The target is an ACT domain-containing protein from Clostridia.

Target sequence: MSVKQVSVFMENREGRLSKVMKTLADEQINVASLSMAETEDYGVLRLIVSKPERALEVLKEHEISAKLTNVVAVKISNEIGSFNQLLKPLENLNIEYLYVLSTKSYVSMILKIADVVTAEKQLTDAGYELLSEEEAYK

Starting binder: MLIRIEVLPSRRSVDERVDRVARKVMIVLDAARDQIRGIDLGEFERRLRRALRRGFERAGSLILDVELSEDGRRLDATVRTRSAVFEFPVPS

The predicted pose of the binder on its target:
Amino acid sequence: MSVKQVSVFMENREGRLSKVMKTLADEQINVASLSMAETEDYGVLRLIVSKPERALEVLKEHEISAKLTNVVAVKISNEIGSFNQLLKPLENLNIEYLYVLSTKSYVSMILKIADVVTAEKQLTDAGYELLSEEEAYK
Amino acid sequence: MLIRIEVLPSRRSVDERVDRVARKVMIVLDAARDQIRGIDLGEFERRLRRALRRGFERAGSLILDVELSEDGRRLDATVRTRSAVFEFPVPS
């Protein structure tokens, strides 16, 4: 199954971010990756966490607007040019956004593409390795 | 753990923009303090604020990446003054 991102919709106030982070920590939910845009008024906090369904539940219990978003998670080599090569099998698809999940001996990338099934097939056909949910949430 | 903050143009002062971004980073790191080992977070914050200030004095927008290593012993920050959506650096 596709990797799930927790998308949190919140006012751009540090009290909201603190509440999100404390809520997740109190439930022993690890945050592998956090991505946000710093705007003047509001934003979307994009999280890859150890327990996405539970995170959604507890965030909603605390009146924090959130949803699960299916994303593509793919491994690329940690060599110069690897990112540009990744774009080739995806050139016919709209990549809404992307970010790095982790950097180890390889780089794990998150991509938001509406047609996850097609995107994942094109990547595997091109020889890329996808992350399982277990790998992404660690 | 990887933290990415994409800082869009703003009419706020450089001081305010530095403070807003740095405080958000420290909120995230504080929530993950169980994973941090032997790192002087006060010194990291001072360096982060200095780097952000330099970045904002050069450009209206930034991308900040903060990485905490898996063993919790290394904490790195990278400030870029251009969008890097299609340019992915070798780790710095």

All structures and effects of sequence changes described here are computed predictions, not measurements.

## Variant 1

Binder Leu2 touches target Val100, Ile5 meets target Met36, and Glu67 grazes target Thr103. If p.Leu2Ala/p.Ile5Glu/p.Glu67Ser were adopted, would it be worth keeping?

Prediction: No, modelled binding declines sharply, and the start remains the running best. Ala2 loses target Val100, while Glu5 sits near target Glu38. Repulsion between these acids may loosen the pairing of the binder's first strand with the target.

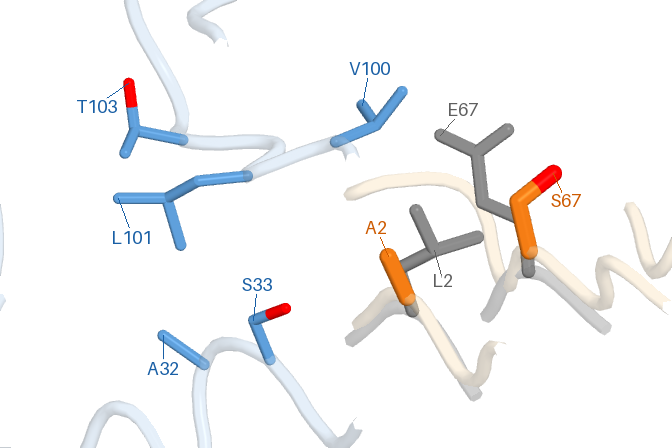
Replacements p.Leu2Ala/p.Glu67Ser, old side chains gray and new ones orange, with target Val100 and Thr103 in blue. Dashes in these pictures mark polar contacts in a single prediction; the text counts only contacts that most of the models share.

## Variant 2

Binder Ile5 rests on target Met36, and loop residue Glu70 pairs with target Lys104. I'm curious: is the target predicted to be held more firmly with p.Ile5Val/p.Glu70Arg?

Prediction: No, about as firmly, so neither replacement is kept. Valine still reaches target Met36. Arg70 trades a salt bridge for a like-charge neighbour, suggesting that the bridge matters little.

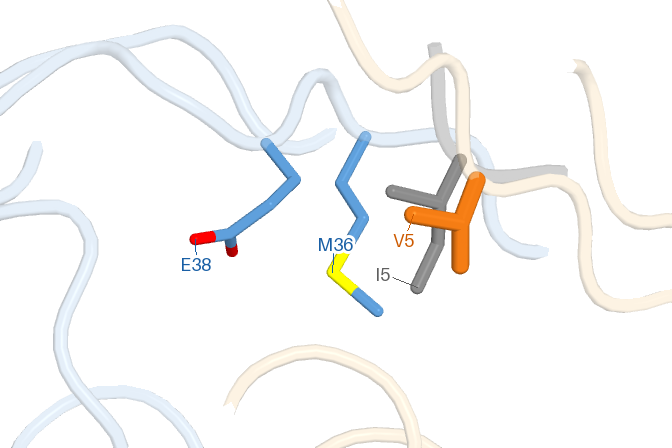
Replacement p.Ile5Val beside target Met36 and Glu38.

## Variant 3

Binder Arg4 and Ile5 lie along the target strand around Met36, while helix residue Val28 nestles against target Leu17, Met21 and Leu34. Would p.Arg4Val/p.Ile5Asn/p.Val28Trp help or hurt the interaction?

Prediction: Hurt, badly. The binder can no longer be placed reliably. Tryptophan may be too bulky and asparagine too polar for these hydrophobic sites.

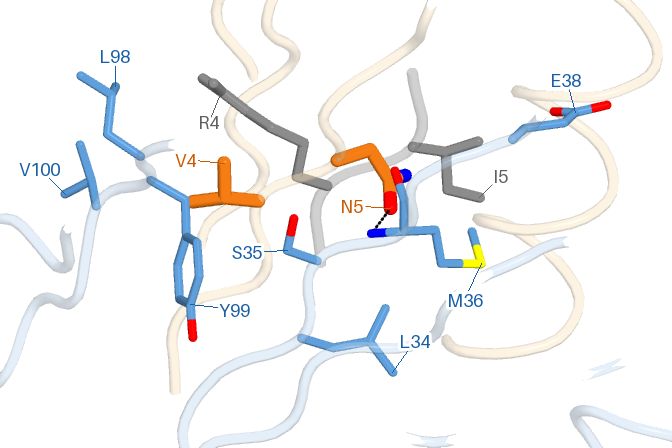
Replacements p.Arg4Val/p.Ile5Asn with target Leu34, Ser35 and Met36.

## Variant 4

Binder Met1 touches target Val31, Arg4 meets target Ser35, and Phe88 lies against target Phe83, Val100 and Met109. Would p.Met1Val/p.Arg4Ile/p.Phe88Tyr be worth adopting?

Prediction: No, computed binding declines. Ile4 adds contact with target Tyr99 and Val100, but Val1 only skims the surface and Tyr88 loses its hold. The lost hydrophobic packing may outweigh the gain.

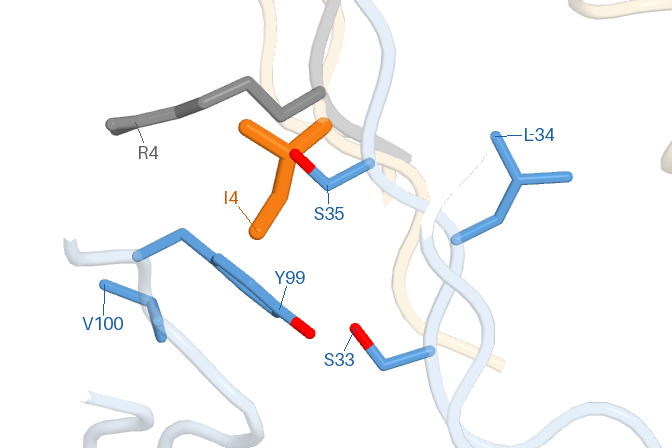
Replacement p.Arg4Ile near target Ser35, Tyr99 and Val100.

## Variant 5

Binder Ile5 touches target Met36, Glu6 makes backbone hydrogen bonds to target Met36 and Glu38, and Ala31 meets target Met21. Does p.Ile5Ala/p.Glu6Arg/p.Ala31Gly give a firmer predicted hold than the running best?

Prediction: No, a looser one. Arg6 preserves the backbone bonds but approaches the positive target Arg46. Gly31 scarcely reaches target Met21, and its flexibility may also destabilize the helix.

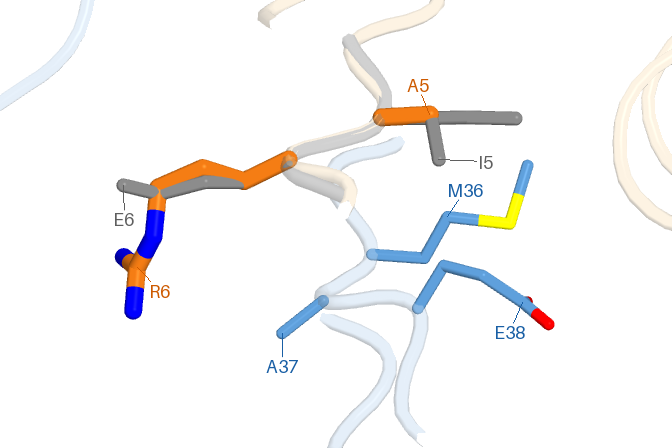
Replacements p.Glu6Arg/p.Ile5Ala along target Met36, Ala37 and Glu38.

## Variant 6

Binder Leu2 pairs with the backbone of target Ala32 and Leu34 and touches target Val100; Pro89 has no lasting target contact. Would p.Leu2Val/p.Pro89Ala help or hurt?

Prediction: Help, and both replacements enter the running best. Val2 retains the pairing but loses target Val100 here, and Ala89 adds no contact. Contacts do not explain the gain, though both new residues may suit their strands better.

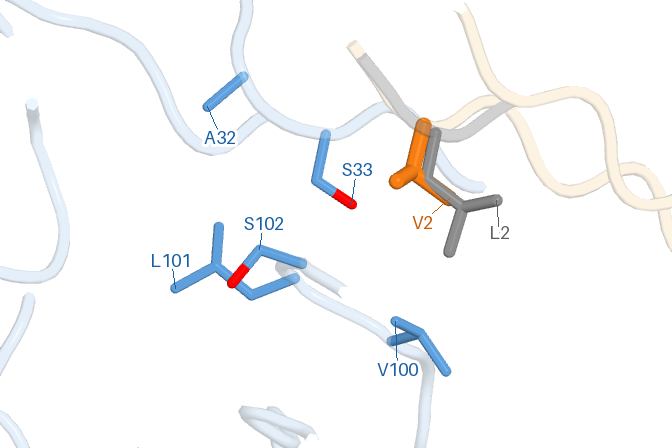
Replacement p.Leu2Val near target Ala32, Ser33 and Val100.

## Variant 7

Binder Val2 pairs with the target strand, and Arg12 forms a salt bridge with target Glu40. Binder Lys24 bridges to target Glu38 and contacts target Asn12, Leu17 and Met36. If adopted, would p.Val2Met/p.Arg12Gly/p.Lys24Leu be worth keeping?

Prediction: No, expected binding falls. Met2 reaches target Ser33 and Leu101, and Leu24 still touches target Leu17. The salt bridges vanish, however, which is probably costly on this acidic surface.

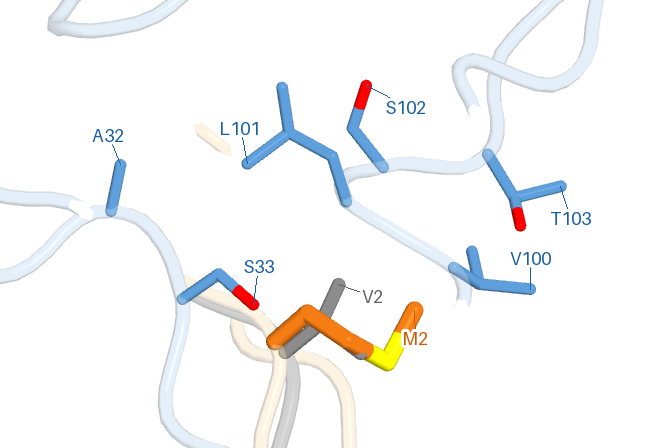
Replacement p.Val2Met beside target Ser33 and Leu101.

## Variant 8

Binder Ile5 now brushes target Met36 and Glu38, Ser10 hydrogen-bonds to target Glu40, and Glu67 grazes target Thr103. I wonder: does p.Ile5Glu/p.Ser10Thr/p.Glu67Lys tighten the modelled grip?

Prediction: No, it loosens greatly. Thr10 and Lys67 preserve the old contacts, but binder Leu8 loses its backbone bond to target Glu38. Glu5, again close to that acid, is the likeliest cause.

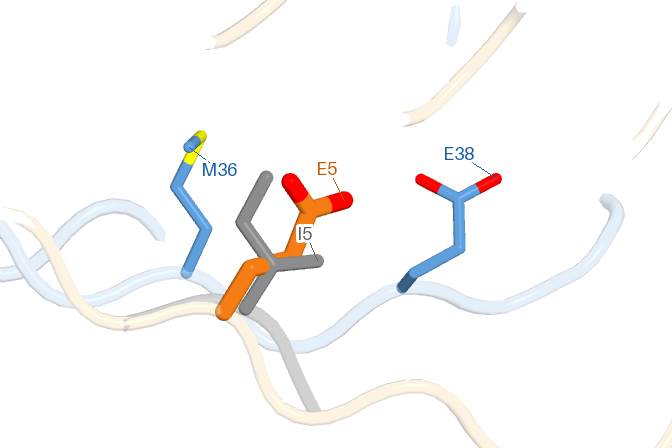
Replacement p.Ile5Glu with target Met36 and Glu38.

## Variant 9

Binder Glu6 and Leu8 both bond to the backbone of target Glu38, and Glu6 also to that of target Met36. Would p.Glu6Lys/p.Leu8Ala help or hurt?

Prediction: Neither, really, and the running best stands. The bonds survive, probably because they use main-chain atoms that lysine and alanine supply equally well.

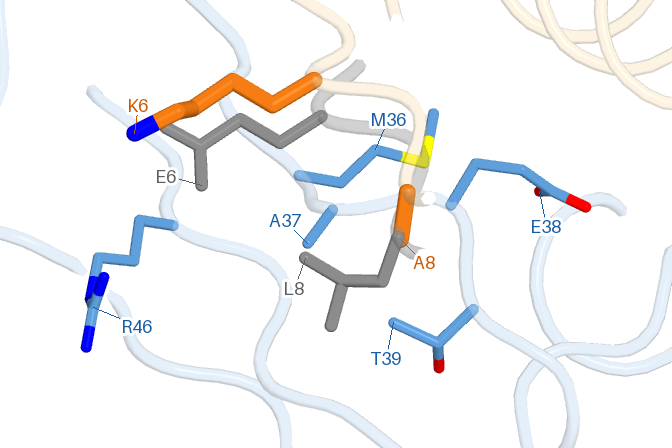
Replacements p.Glu6Lys/p.Leu8Ala near target Met36, Glu38 and Arg46.

## Variant 10

Binder Gln35, on the first helix, brushes target Asn30; Gly42 and Phe56, on the second, make no stable target contact. Would p.Gln35Arg/p.Gly42Asp/p.Phe56Leu be worth adopting?

Prediction: Yes, modelled binding improves, and all three join the running best. The longer Arg35 hydrogen-bonds to the backbone of target Val31, and binder Arg20 and Val21 settle against target Glu38. The new bond may contribute, though indirect effects of the other replacements cannot be excluded.

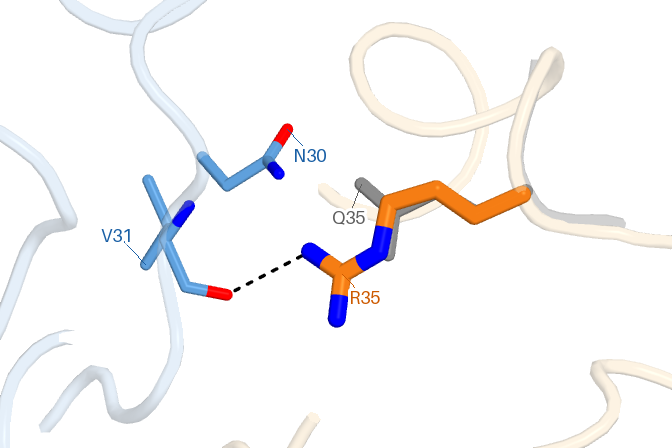
Replacement p.Gln35Arg beside target Asn30 and Val31.

## Variant 11

Binder Val7 lightly contacts target Glu38, as Glu70 does target Lys104. Is the target expected to be bound more firmly with p.Val7Pro/p.Glu70Asp?

Prediction: No, less firmly. Asp70 forms a salt bridge with target Lys104, but binder Glu6 and Leu8 lose their backbone bonds to target Glu38. The rigid proline between them probably distorts the strand.

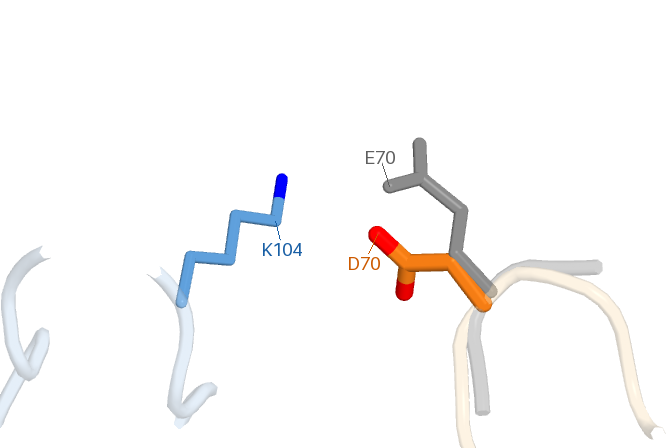
Replacement p.Glu70Asp with target Lys104.

## Variant 12

Binder Arg4 lies against target Ser35 and Tyr99, and Ile5 against target Met36. Would p.Arg4Lys/p.Ile5Arg help or hurt?

Prediction: Hurt, severely. Lys4 bonds to the backbone of target Val100 and Arg5 forms a salt bridge with target Glu38, yet backbone pairing at binder Glu6 and Leu8 disappears. Attractive charges apparently cannot make up for an unzipped strand.

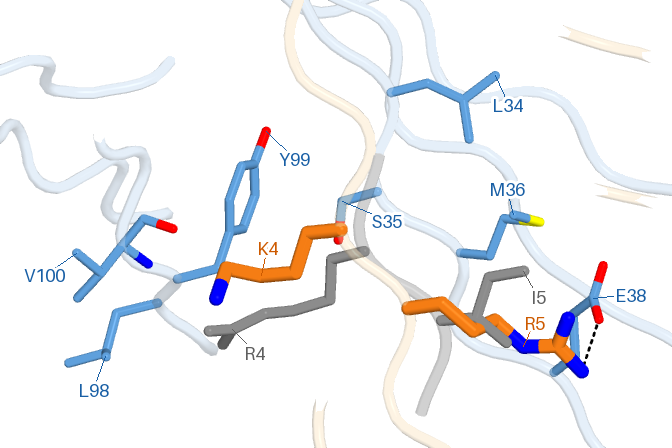
Replacements p.Arg4Lys/p.Ile5Arg near target Met36, Glu38 and Val100.

## Variant 13

Binder Glu6 touches target Ala37, helix residue Ile27 fits against target Glu14, Leu17 and Ser18, and Glu67 skims target Thr103. Would p.Glu6Tyr/p.Ile27Ser/p.Glu67Tyr be worth keeping?

Prediction: No, computed binding weakens. The tyrosines leave contacts much as before, while the small, polar Ser27 hardly reaches the target helix. Lost packing between the helices is a plausible cause.

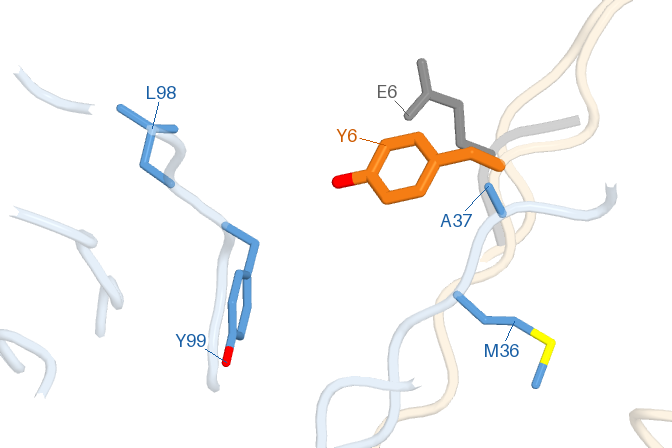
Replacement p.Glu6Tyr near target Met36, Ala37 and Tyr99.

## Variant 14

Binder Ile5 meets target Met36, while Lys24 touches target Leu17 and bridges to target Glu38. I'm curious: does p.Ile5Leu/p.Lys24Arg give a firmer predicted hold?

Prediction: No, a weaker one. Arg24 adds partners, including target Asn12 and Glu14, and Leu5 retains target Met36. However, binder Leu8, Arg20 and Val21 lose contacts with target Glu38, so the new shapes may disturb their neighbours.

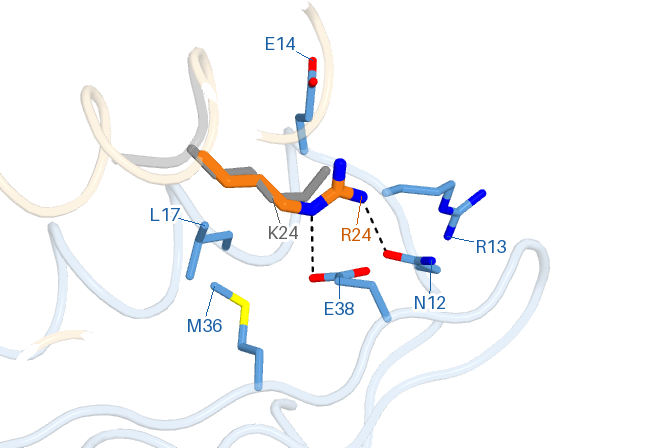
Replacement p.Lys24Arg among target Asn12, Glu14 and Glu38.

## Variant 15

Binder Ile27 and Val28 together cover target Glu14, Leu17, Ser18, Met21 and Leu34. Would p.Ile27Arg/p.Val28Met help or hurt?

Prediction: Hurt, greatly. Arg27 gains a salt bridge with target Glu14 but leaves target Leu17 and Ser18, and Met28 loses target Met21. This patch seems to prefer compact hydrophobic side chains to long, flexible ones.

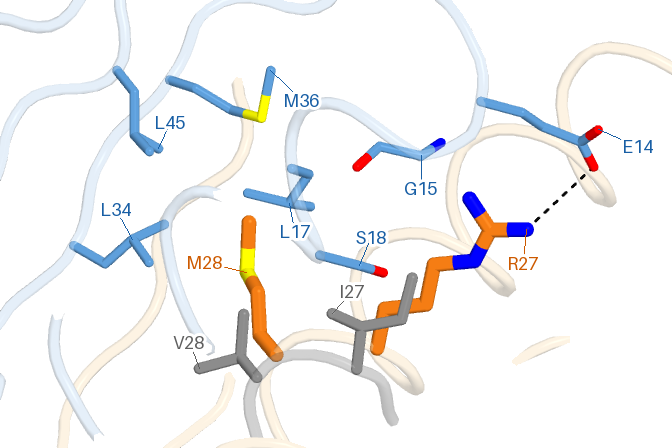
Replacements p.Val28Met/p.Ile27Arg with target Glu14, Leu17, Ser18 and Leu34.

## Variant 16

Binder Met1 touches target Val31, Glu6 meets target Ala37, and Val28 sits among target Leu17, Met21 and Leu34. If adopted, would p.Met1Phe/p.Glu6Tyr/p.Val28Ile deserve keeping?

Prediction: No, expected binding drops. Phe1 adds target Ala32 and Tyr6 preserves the old contacts, but Ile28 loses target Met21. Even slight extra bulk may fit poorly there, although that replacement is not tested alone.

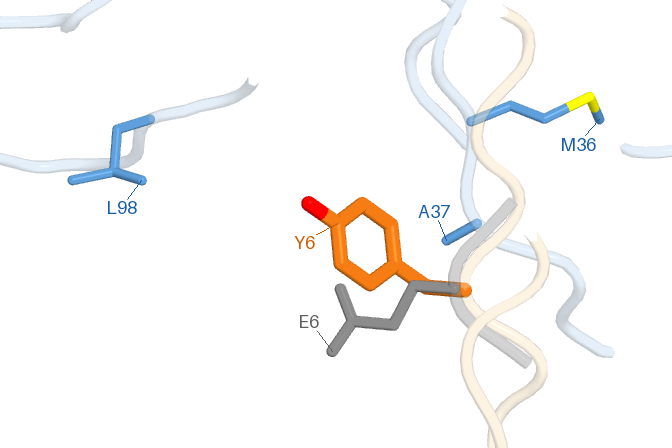
Replacement p.Glu6Tyr beside target Met36, Ala37 and Leu98.

## Variant 17

Binder Arg20 forms a salt bridge with target Glu38, and Ile27 rests on target Glu14, Leu17 and Ser18. Does p.Arg20Lys/p.Ile27Arg leave the modelled target more firmly bound?

Prediction: No, far less firmly. Lys20 preserves its bridge, whereas Arg27 exchanges its packing for a charge pair with target Glu14. Losing the isoleucine is therefore the likelier cause.

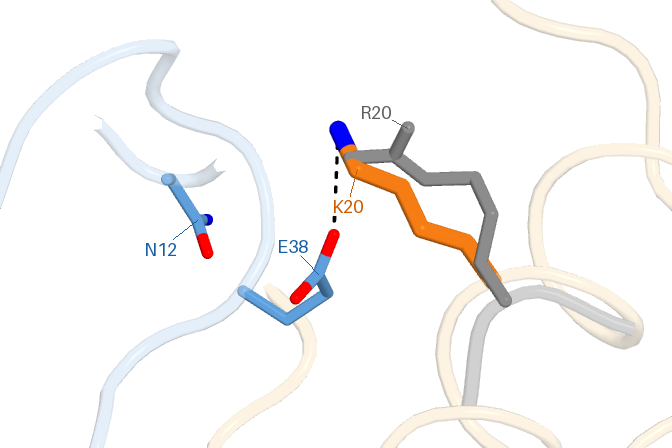
Replacement p.Arg20Lys near target Asn12 and Glu38.

## Variant 18

Binder Arg20 pairs with target Glu38, and Ala31, further along the helix, abuts target Met21. Would p.Arg20Asn/p.Ala31Arg help or hurt?

Prediction: Hurt. The short, neutral Asn20 loses the salt bridge, while Arg31 keeps target Met21 and meets the positive target Lys22. Either change could worsen the charge match.

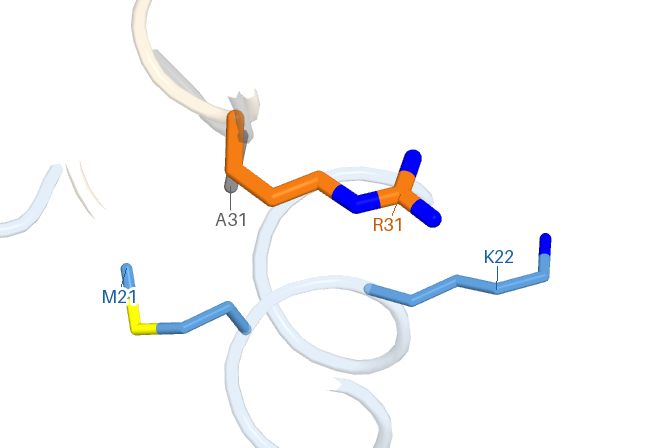
Replacement p.Ala31Arg beside target Met21 and Lys22.

## Variant 19

Binder Ile3 grazes target Leu34, while Arg20 and Lys24 both form salt bridges with target Glu38. Would p.Ile3Leu/p.Arg20Leu/p.Lys24Glu be worth adopting?

Prediction: No, computed binding falls steeply. Leu3 settles against target Leu34 and Glu24 pairs with target Arg13, but target Glu38 now faces an acid in place of its positive partners. That reversal probably dominates.

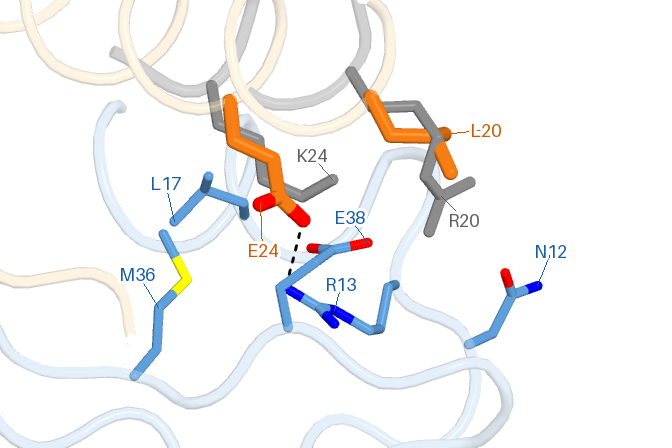
Replacements p.Lys24Glu/p.Arg20Leu with target Arg13, Leu17 and Glu38.

## Which design comes out ahead?

The overall best carries p.Leu2Val/p.Gln35Arg/p.Gly42Asp/p.Phe56Leu/p.Pro89Ala, from variants 6 and 10. It is predicted to bind better than the start, with a confidently modelled interface.

Final binder: MVIRIEVLPSRRSVDERVDRVARKVMIVLDAARDRIRGIDLDEFERRLRRALRRGLERAGSLILDVELSEDGRRLDATVRTRSAVFEFAVPS

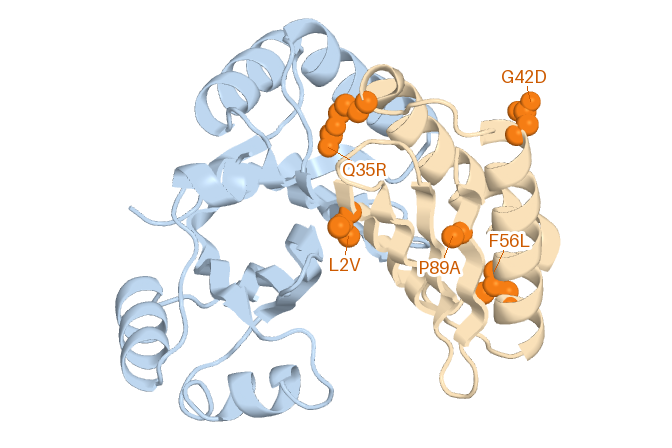
The final complex, with the target pale blue, the binder pale orange and side chains that differ from the start as orange spheres.

## What does this target want from a binder?

The predictions favor a binder strand and adjoining loop whose positions 2, 4, 6 and 8 pair with the target backbone from Ala32 to Glu38. Valine suits position 2, and isoleucine or valine suits position 5, against target Met36. Positions 6 and 8 tolerate lysine and alanine, respectively.

On the binder's first helix, they favor positive Arg20 and Lys24 facing target Glu38, followed by compact, hydrophobic Ile27, Val28 and Ala31 over the patch around target Leu17 and Met21. The best design also has Arg23 paired with target Glu14 and Arg35 reaching the backbone of target Val31.

They disfavor charge or polarity at binder position 5, proline at 7, an acid at 24, polar residues at 27 and extra bulk at 28, though each lesson is inferred from combined replacements. Added salt bridges do not rescue predicted binding in variants that give up strand pairing or helix packing.